Researcher: The surface our binder covers belongs to a Nudix hydrolase domain-containing protein from Actinomycetes. Its centre is a helix carrying tryptophans and glutamates, and acidic loops lie around it. What goes onto it?
The target sequence is: MSGTTTPRAGSTPRHSVSVAGAVTDSAGRFLVIRRADSGAWELPGGVLELAETPEAGVWREVWEETGVEVEVGGLSGVYKNLARGIVALVFRCRPVGGALRVSEESSEVMWLTADEVRERVAEVFAVRLFDAVRDGVVVRSHDGWAFVDGS
The binder is an 84-residue helical minibinder, and its starting sequence is: GLSPEARRDLEMFRVMLRYYARMLEARGYSPEEAVRIAFQEFVEINRARIRRLRGNPARQRRKLAGLRALARELGFDPALVEER

Predicted starting complex, target first:
């Protein structure tokens, strides 16, 4: 009897999906947060919940973490962290209201110029902001530290 | 009775719910239906997020208090917020 039901090695892979907003103001500045737990500068964003669309999740995370209300535009890039199995969806956003506010997750919230982003934000996150000001959609992979070939 | 922290949570939740409800209205739902559907979806989202705070029970209780207050404000049964 050649037919077997024995599972192959391992179970179906599981990925976490996150969403983030690349929020750019009319002066070309970028909205960033400083994570309270790590001190890292990142885009506002977080886990995409099962019951929400990606665009709604982006709006929610930006509002929660920064106090900024946004208009959510198109997808600008997909970024996979190979080390952690996280697929991040980044959307272009424009501010339309609200006021900067810190949260329990974000110890600092500010608008940075492109030069300030290059100075303060780790490359694996900074590139996502720069991708968003160009046309098109990119797909990039990284290991947590550096982008891999074909990114 | 809400603590200052739970009042801030309530205010944030109110803005989020209005945003979700406005999206539903734009798709043709009546304002009453939009609020009801948005609240059901909002509770589901926040149950999952609060569950991930299980290492911080005080923060979980504060978030739940804010959600219960939102339910009352909208005329819904606060028990709908409870984890199963």
């Amino acid at each position: 009897m050649s037919g077997t039901t024995t599972p192959r090695a391992g179970s179906t892979p599981r990925h976490s999906v996150s969403v983030a907003g690349a929020v750019t103001d009319s002066a070309g500045r970028f909205l960033v947060i400083r994570r309270a737990d790590s001190g890292a500068w990142e885009l506002p964003g977080g886990v995409l919940e099962l019951a929400e669309t990606p665009e709604a999740g982006v709006w929610r995370e930006v509002w929660e973490e920064t106090g900024v209300e946004v208009e959510v535009g198109g997808l600008s890039g997909v970024y996979k962290n190979l080390a952690r199995g996280i697929v991040a969806l980044v959307f272009r956003c424009r501010p339309v209201g609200g006021a900067l506010r810190v949260s329990e997750e974000s110890s600092e919230v500010m608008w940075l110029t492109a030069d300030e982003v290059r100075e303060r934000v780790a490359e694996v996150f900074a590139v996502r902001l720069f991708d968003a000001v160009r046309d098109g959609v990119v797909v990039r992979s990284h290991d947590g530290w550096a982008f891999v070939d074909g990114s | 009775g809400l603590s200052p922290e739970a009042r801030r949570d309530l205010e944030m939740f109110r803005v989020m719910l209005r945003y979700y409800a406005r999206m539903l209205e734009a798709r043709g739902y009546s304002p009453e239906e939009a609020v009801r559907i948005a609240f059901q979806e909002f509770v589901e989202i926040n149950r999952a997020r609060i569950r991930r705070l299980r290492g911080n029970p005080a923060r979980q209780r504060r978030k739940l208090a804010g959600l219960r207050a939102l339910a009352r404000e909208l005329g819904f049964d606060p028990a709908l917020v409870e984890e199963r």

Modeller: Three binder helices. Helix 1 lays M12, V15, M16 and Y19 over the target's W59, W63 and E64, and Y20 hydrogen-bonds to E52. Helix 2 places I45 by E49, A51 and E52, with R49 and R52 facing acids. On helix 3, R59 and R62 pair with E104, and R59 also with E105. All of this is computed, not measured: a model generates the interfaces, and scoring them predicts the binding effects.

Researcher: Start on helix 1. Is it true that M12G+M16Q would leave binding to the target unaffected?

Modeller: No, binding is predicted to drop, so the parent stays. M12 touches E64 and R101, while M16 covers W59, R60, W63 and E64. The mutant's interface is too uncertain to read. Losing two large nonpolar side chains beside tryptophans probably costs contact, though the swaps aren't separated.

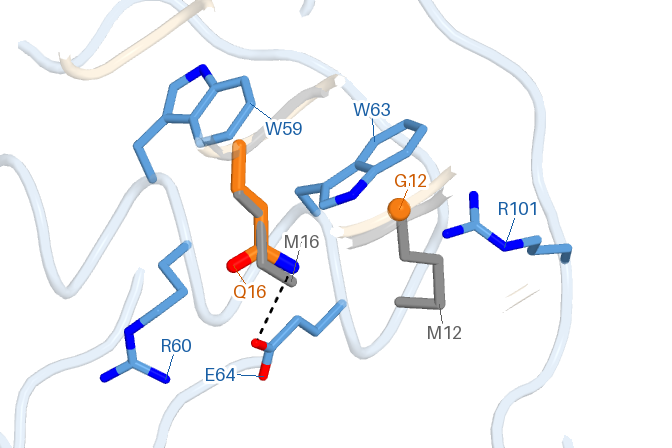
M12G and M16Q, old side chains gray and new ones orange, near the target's W59, R60, W63, E64 and R101 in blue. Throughout, dashed lines are the polar contacts of just the one model drawn; the discussion ignores those that don't recur across predictions.

Researcher: Now helix 2. Rate R49F as positive, negative, or null for affinity.

Modeller: Negative, most likely, and by a large margin; the parent is unchanged. R49 forms salt bridges with the target's E49 and E64, despite sitting near the like-charged R60. No reliable contacts can be read for F49. Phenylalanine has no charge to offer those glutamates, which likely matters here.

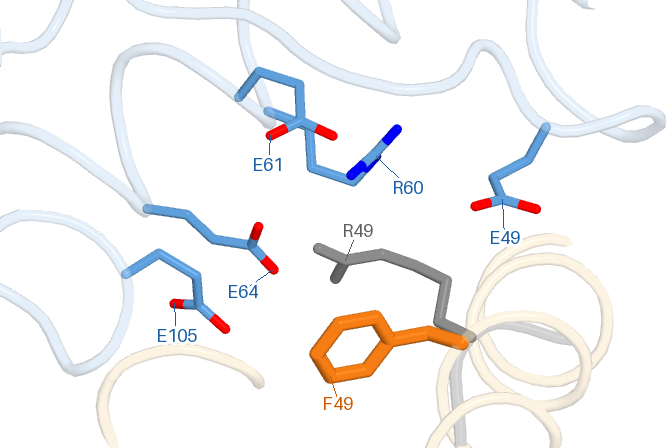
R49F laid onto the earlier design's pose, near the target's E49, R60, E61, E64 and E105.

Researcher: Take M16L+Y20R+E44R. Helps, hurts, or neutral?

Modeller: Hurts, by prediction, and the parent holds. L16 keeps all of M16's contacts, and R44 still touches A51. But Y20's hydrogen bond to E52 is gone, with R20 only grazing A56, and R49 and R59 each lose some packing. The lost contacts may contribute, but the three swaps can't be told apart.

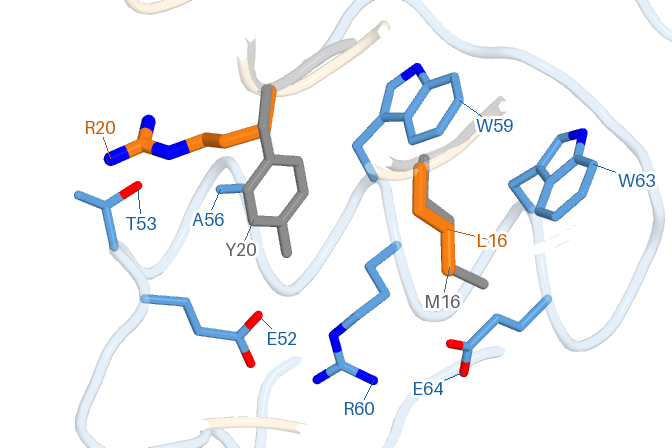
M16L and Y20R, near the target's E52, T53, A56, W59, R60, W63 and E64.

Researcher: Is E41Q, on helix 2, expected to be affinity-enhancing or affinity-reducing?

Modeller: Expected to be enhancing, so the E41Q mutant becomes the parent. E41 has only a marginal contact with A51, and Q41 has no lasting one, so contacts don't explain the gain. Removing a negative charge near an acidic surface may ease repulsion.

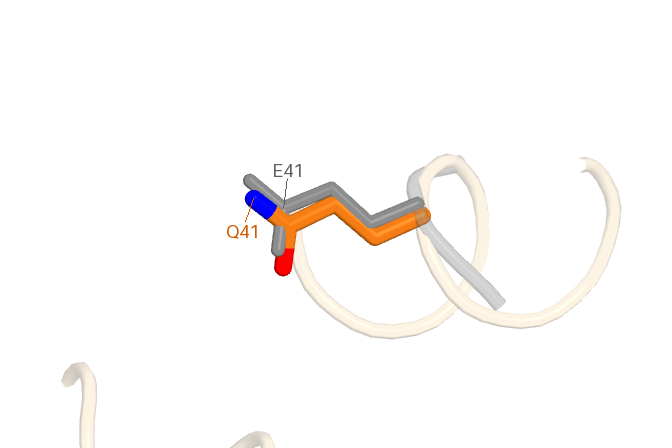
E41Q, with no target residue close enough to be drawn.

Researcher: Assess whether R52H damages binding to the target.

Modeller: It does; binding is predicted to suffer, and the E41Q parent stays. R52 makes a salt bridge with the target's E49, whereas H52 has only a faint contact there. Histidine is smaller and mostly uncharged at neutral pH, so it is probably a weaker partner for an acid.

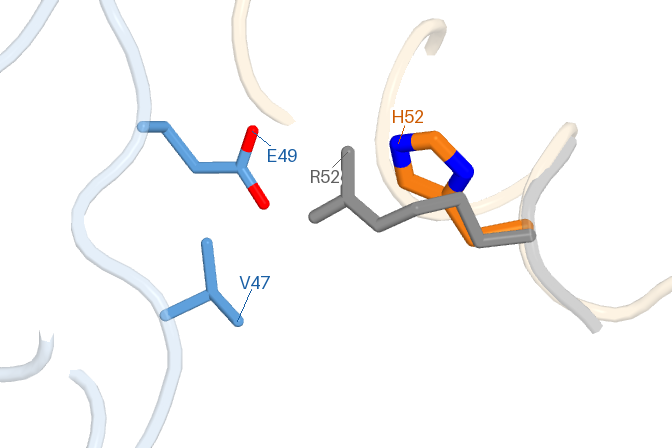
R52H, near the target's V47 and E49.

Researcher: Next, one swap per helix. Is it true that Y20P+I45M+R59G would leave binding unaffected?

Modeller: No, binding is predicted to drop a long way; the parent is kept. The swaps remove Y20's hydrogen bond to E52, I45's side chain beside E49, A51 and E52, and R59's salt bridges with E104 and E105. The new interface isn't dependable enough to read. Glycine can't replace arginine's charge, a likely part of the loss, but the shares are unknown.

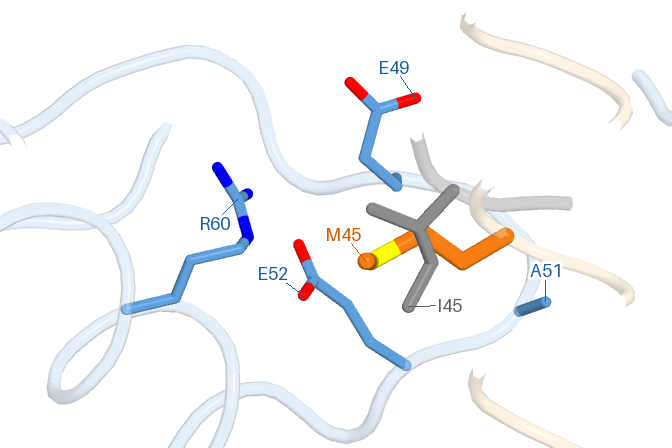
I45M, near the target's E49, A51, E52 and R60.

Researcher: Rate V15I+A48R+L53N as positive, negative, or null for affinity.

Modeller: Negative, most likely, and strongly so; the parent remains. I15 touches W59 and W63 just as V15 does. R48 reaches L50, where A48 only brushes E49, and position 53 has no steady contact either way. Elsewhere, M12's backbone hydrogen bond to W63 disappears, R49 no longer packs against R60, and the binder's R8 comes near the like-charged R101. Those shifts may matter, but no single swap can be blamed.

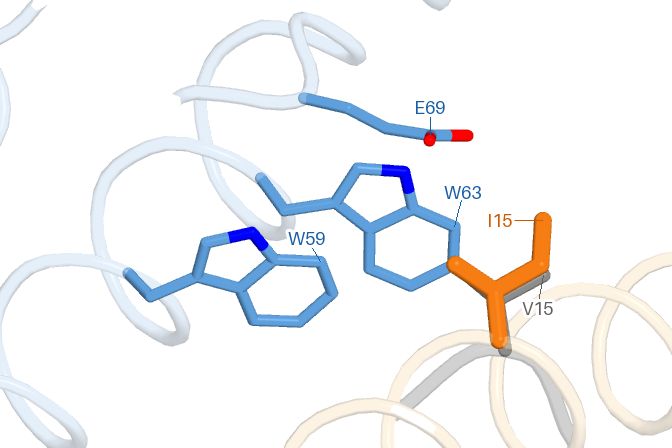
V15I, near the target's W59, W63 and E69.

Researcher: R59N alone, on helix 3: helps, hurts, or neutral?

Modeller: Hurts, by prediction, so the parent stands. N59 still packs against E104 and hydrogen-bonds to it, but R59's salt bridges with E104 and E105 are lost. Asparagine is polar yet uncharged, which likely makes it the poorer match for two acids.

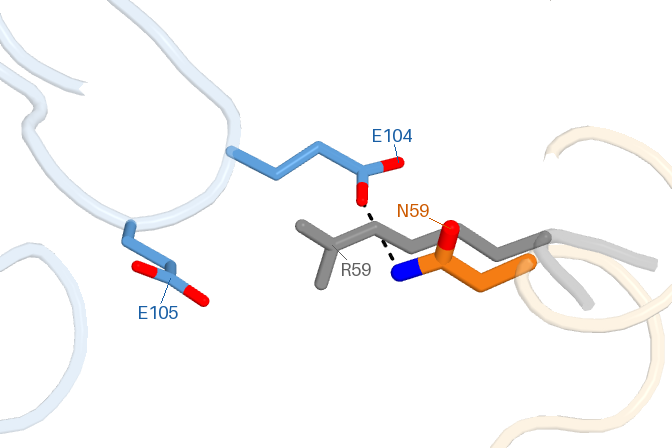
R59N, near the target's E104 and E105.

Researcher: Is M16F+Y20H+R59E expected to be affinity-enhancing or affinity-reducing?

Modeller: Expected to be reducing, and heavily; the parent doesn't change. M16 rests on W59, W63 and E64, Y20 hydrogen-bonds to E52, and R59 pairs with E104 and E105. The mutant gives no trustworthy contacts. E59 would set a negative charge near two others, a plausible contributor, though the swaps at 16 and 20 aren't isolated.

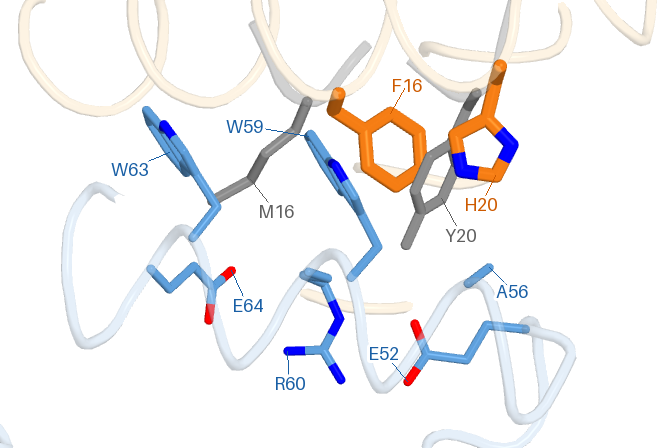
M16F and Y20H, near the target's E52, A56, W59, R60, W63 and E64.

Researcher: Assess whether Y20Q+R62Y+K63Y damages binding.

Modeller: It does; binding is predicted to suffer badly, and the parent is retained. R62 has a salt bridge with E104, K63 sits at the edge of the same residue, and Y20 bonds to E52. The replacements' contacts can't be read with confidence. Losing two positive charges near an acid probably hurts, but Y20Q may add to it.

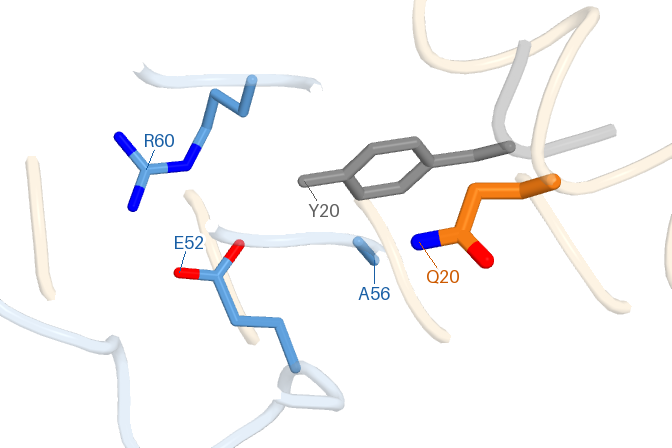
Y20Q, near the target's E52, A56 and R60.

Researcher: Is it true that V15P+Y20N+G66A would leave binding unaffected?

Modeller: No, binding is predicted to rise, and this mutant becomes the parent. The contacts don't say why: P15 keeps W63 but loses W59, N20 gives up the bond to E52 for a slight touch on A56, and position 66 meets nothing steadily. R49 also loses a salt bridge with E61. The gain belongs to the set, not to any one swap.

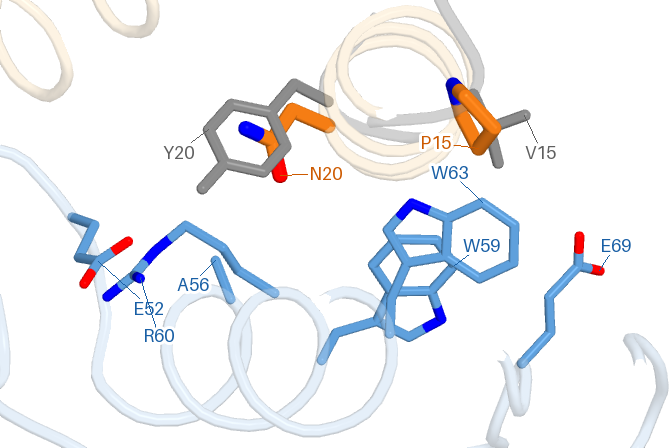
V15P and Y20N, near the target's E52, A56, W59, R60, W63 and E69.

Researcher: Rate N46Q+R49K, both on helix 2, as positive, negative, or null for affinity.

Modeller: Positive, most likely, so the parent now carries Q46 and K49. K49 keeps the salt bridge with E64 and the packing on E49, but not R49's salt bridge with E49. Q46 adds a light contact with E64. Keeping the positive charge at 49 probably makes that swap tolerable; what produces the gain isn't clear from the contacts.

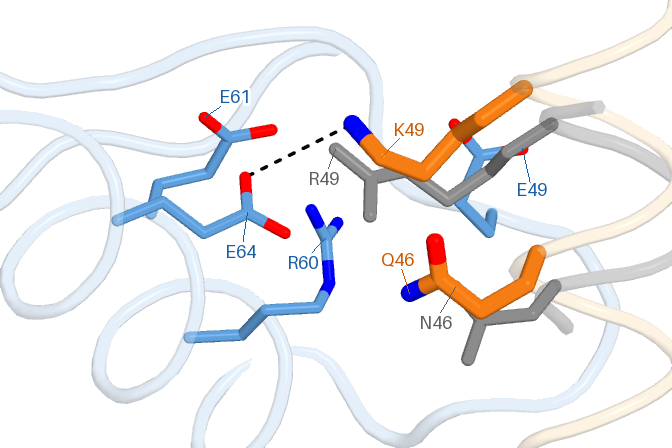
N46Q and R49K, near the target's E49, R60, E61 and E64.

Researcher: M12A+Y19H+I45T: helps, hurts, or neutral?

Modeller: Hurts, by a large predicted margin; the parent stays. A12 keeps its backbone hydrogen bond to W63 but loses the side-chain packing on W63, E64 and R101. H19 still packs on W59 and hydrogen-bonds to it, but leaves A56. T45 keeps only E49. Less nonpolar bulk across the interface is a likely cause, shared in unknown proportions.

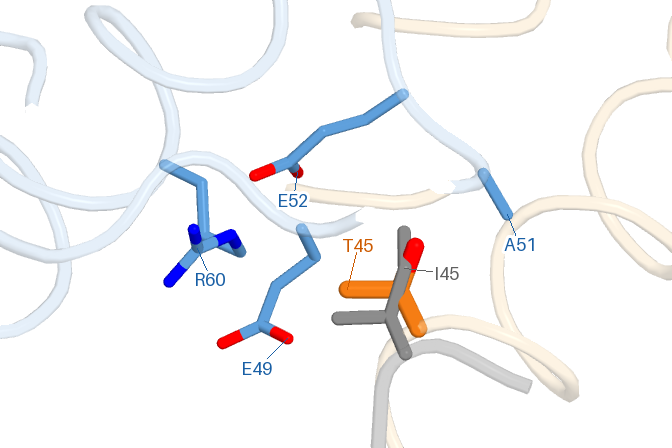
I45T, near the target's E49, A51, E52 and R60.

Researcher: Is I45V+K49N expected to be affinity-enhancing or affinity-reducing?

Modeller: Expected to be reducing, and severely, so the parent holds. V45 keeps all of I45's contacts and adds R60, while N49 only skims E49, R60 and E64. The lost salt bridge between K49 and E64 is the likelier culprit, though the pair was not split.

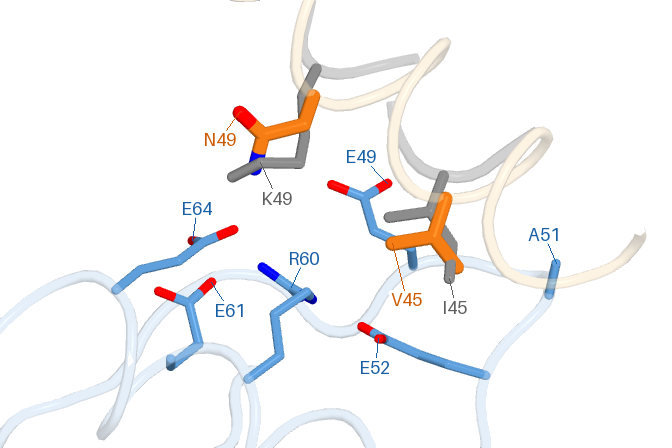
I45V and K49N, near the target's E49, A51, E52, R60, E61 and E64.

Researcher: K49M tests that position alone. Assess whether it damages binding.

Modeller: It does; binding is predicted to suffer, and the parent is unchanged. M49 packs on both E49 and R60, yet the salt bridge with E64 is gone, and so is R62's with E104. Packing without charge seems not to be enough here.

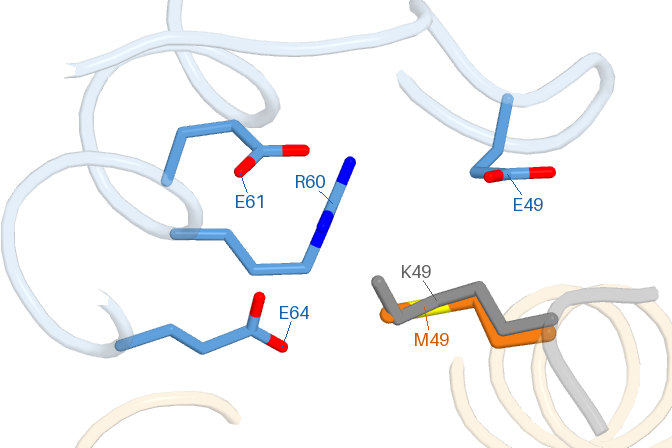
K49M, near the target's E49, R60, E61 and E64.

Researcher: Back to helix 1. Is it true that P15I+N20S would leave binding unaffected?

Modeller: No, binding is predicted to drop sharply, and the parent survives. I15 still packs on W63, S20 loses N20's faint touch on A56, and Y19 no longer reaches A56. Those are small changes for so large a drop, so the contacts explain it only in part, and the swaps aren't separated.

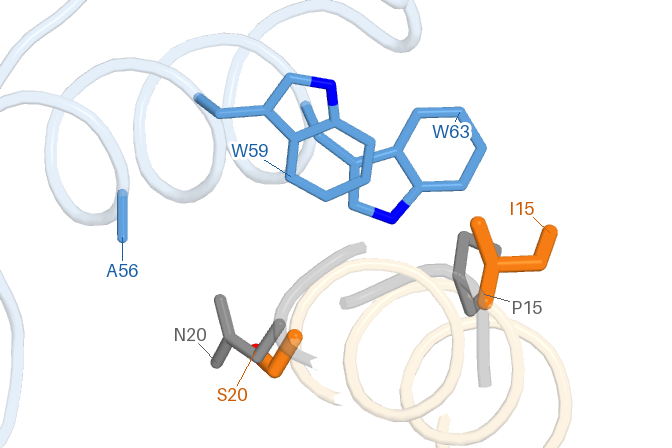
P15I and N20S, near the target's A56, W59 and W63.

Researcher: So which design finishes best?

Modeller: The parent carrying E41Q, V15P, Y20N, G66A, N46Q and R49K, predicted to bind far better than the start.
Its sequence is: GLSPEARRDLEMFRPMLRYNARMLEARGYSPEEAVRIAFQQFVEIQRAKIRRLRGNPARQRRKLAALRALARELGFDPALVEER

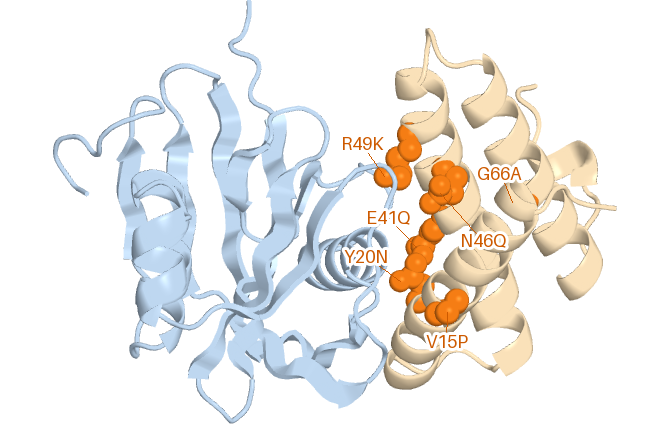
The whole final complex, target pale blue and binder pale orange, with side chains that differ from the start as orange spheres.

Researcher: What does this target want from a binder?

Modeller: The predictions favor positive charge facing its acids. Position 49 is the clearest case: arginine and lysine both serve, while phenylalanine and methionine lose when tried alone, and asparagine loses alongside I45V. Arginine also beats histidine at 52, opposite E49, and asparagine at 59, opposite E104 and E105. R62 probably plays the same part, but was only swapped in company.

Around W59 and W63, the best design keeps M12, M16 and Y19, and I45 sits by E49, A51 and E52. Large, mostly nonpolar side chains look suitable there, though every swap at these positions came in a combination. L16 and V45 keep their contacts within losing sets, so they remain unjudged.

Positions 15 and 20 are less certain. Proline and asparagine arrive together in a winning set, and replacing both loses, but neither is tested alone. Y20's hydrogen bond to E52 at least appears dispensable in that setting.

What to avoid, then, is giving up positive charge at 49, 52 or 59, even for a side chain that still packs or hydrogen-bonds. Whether any of these designs truly binds remains unknown.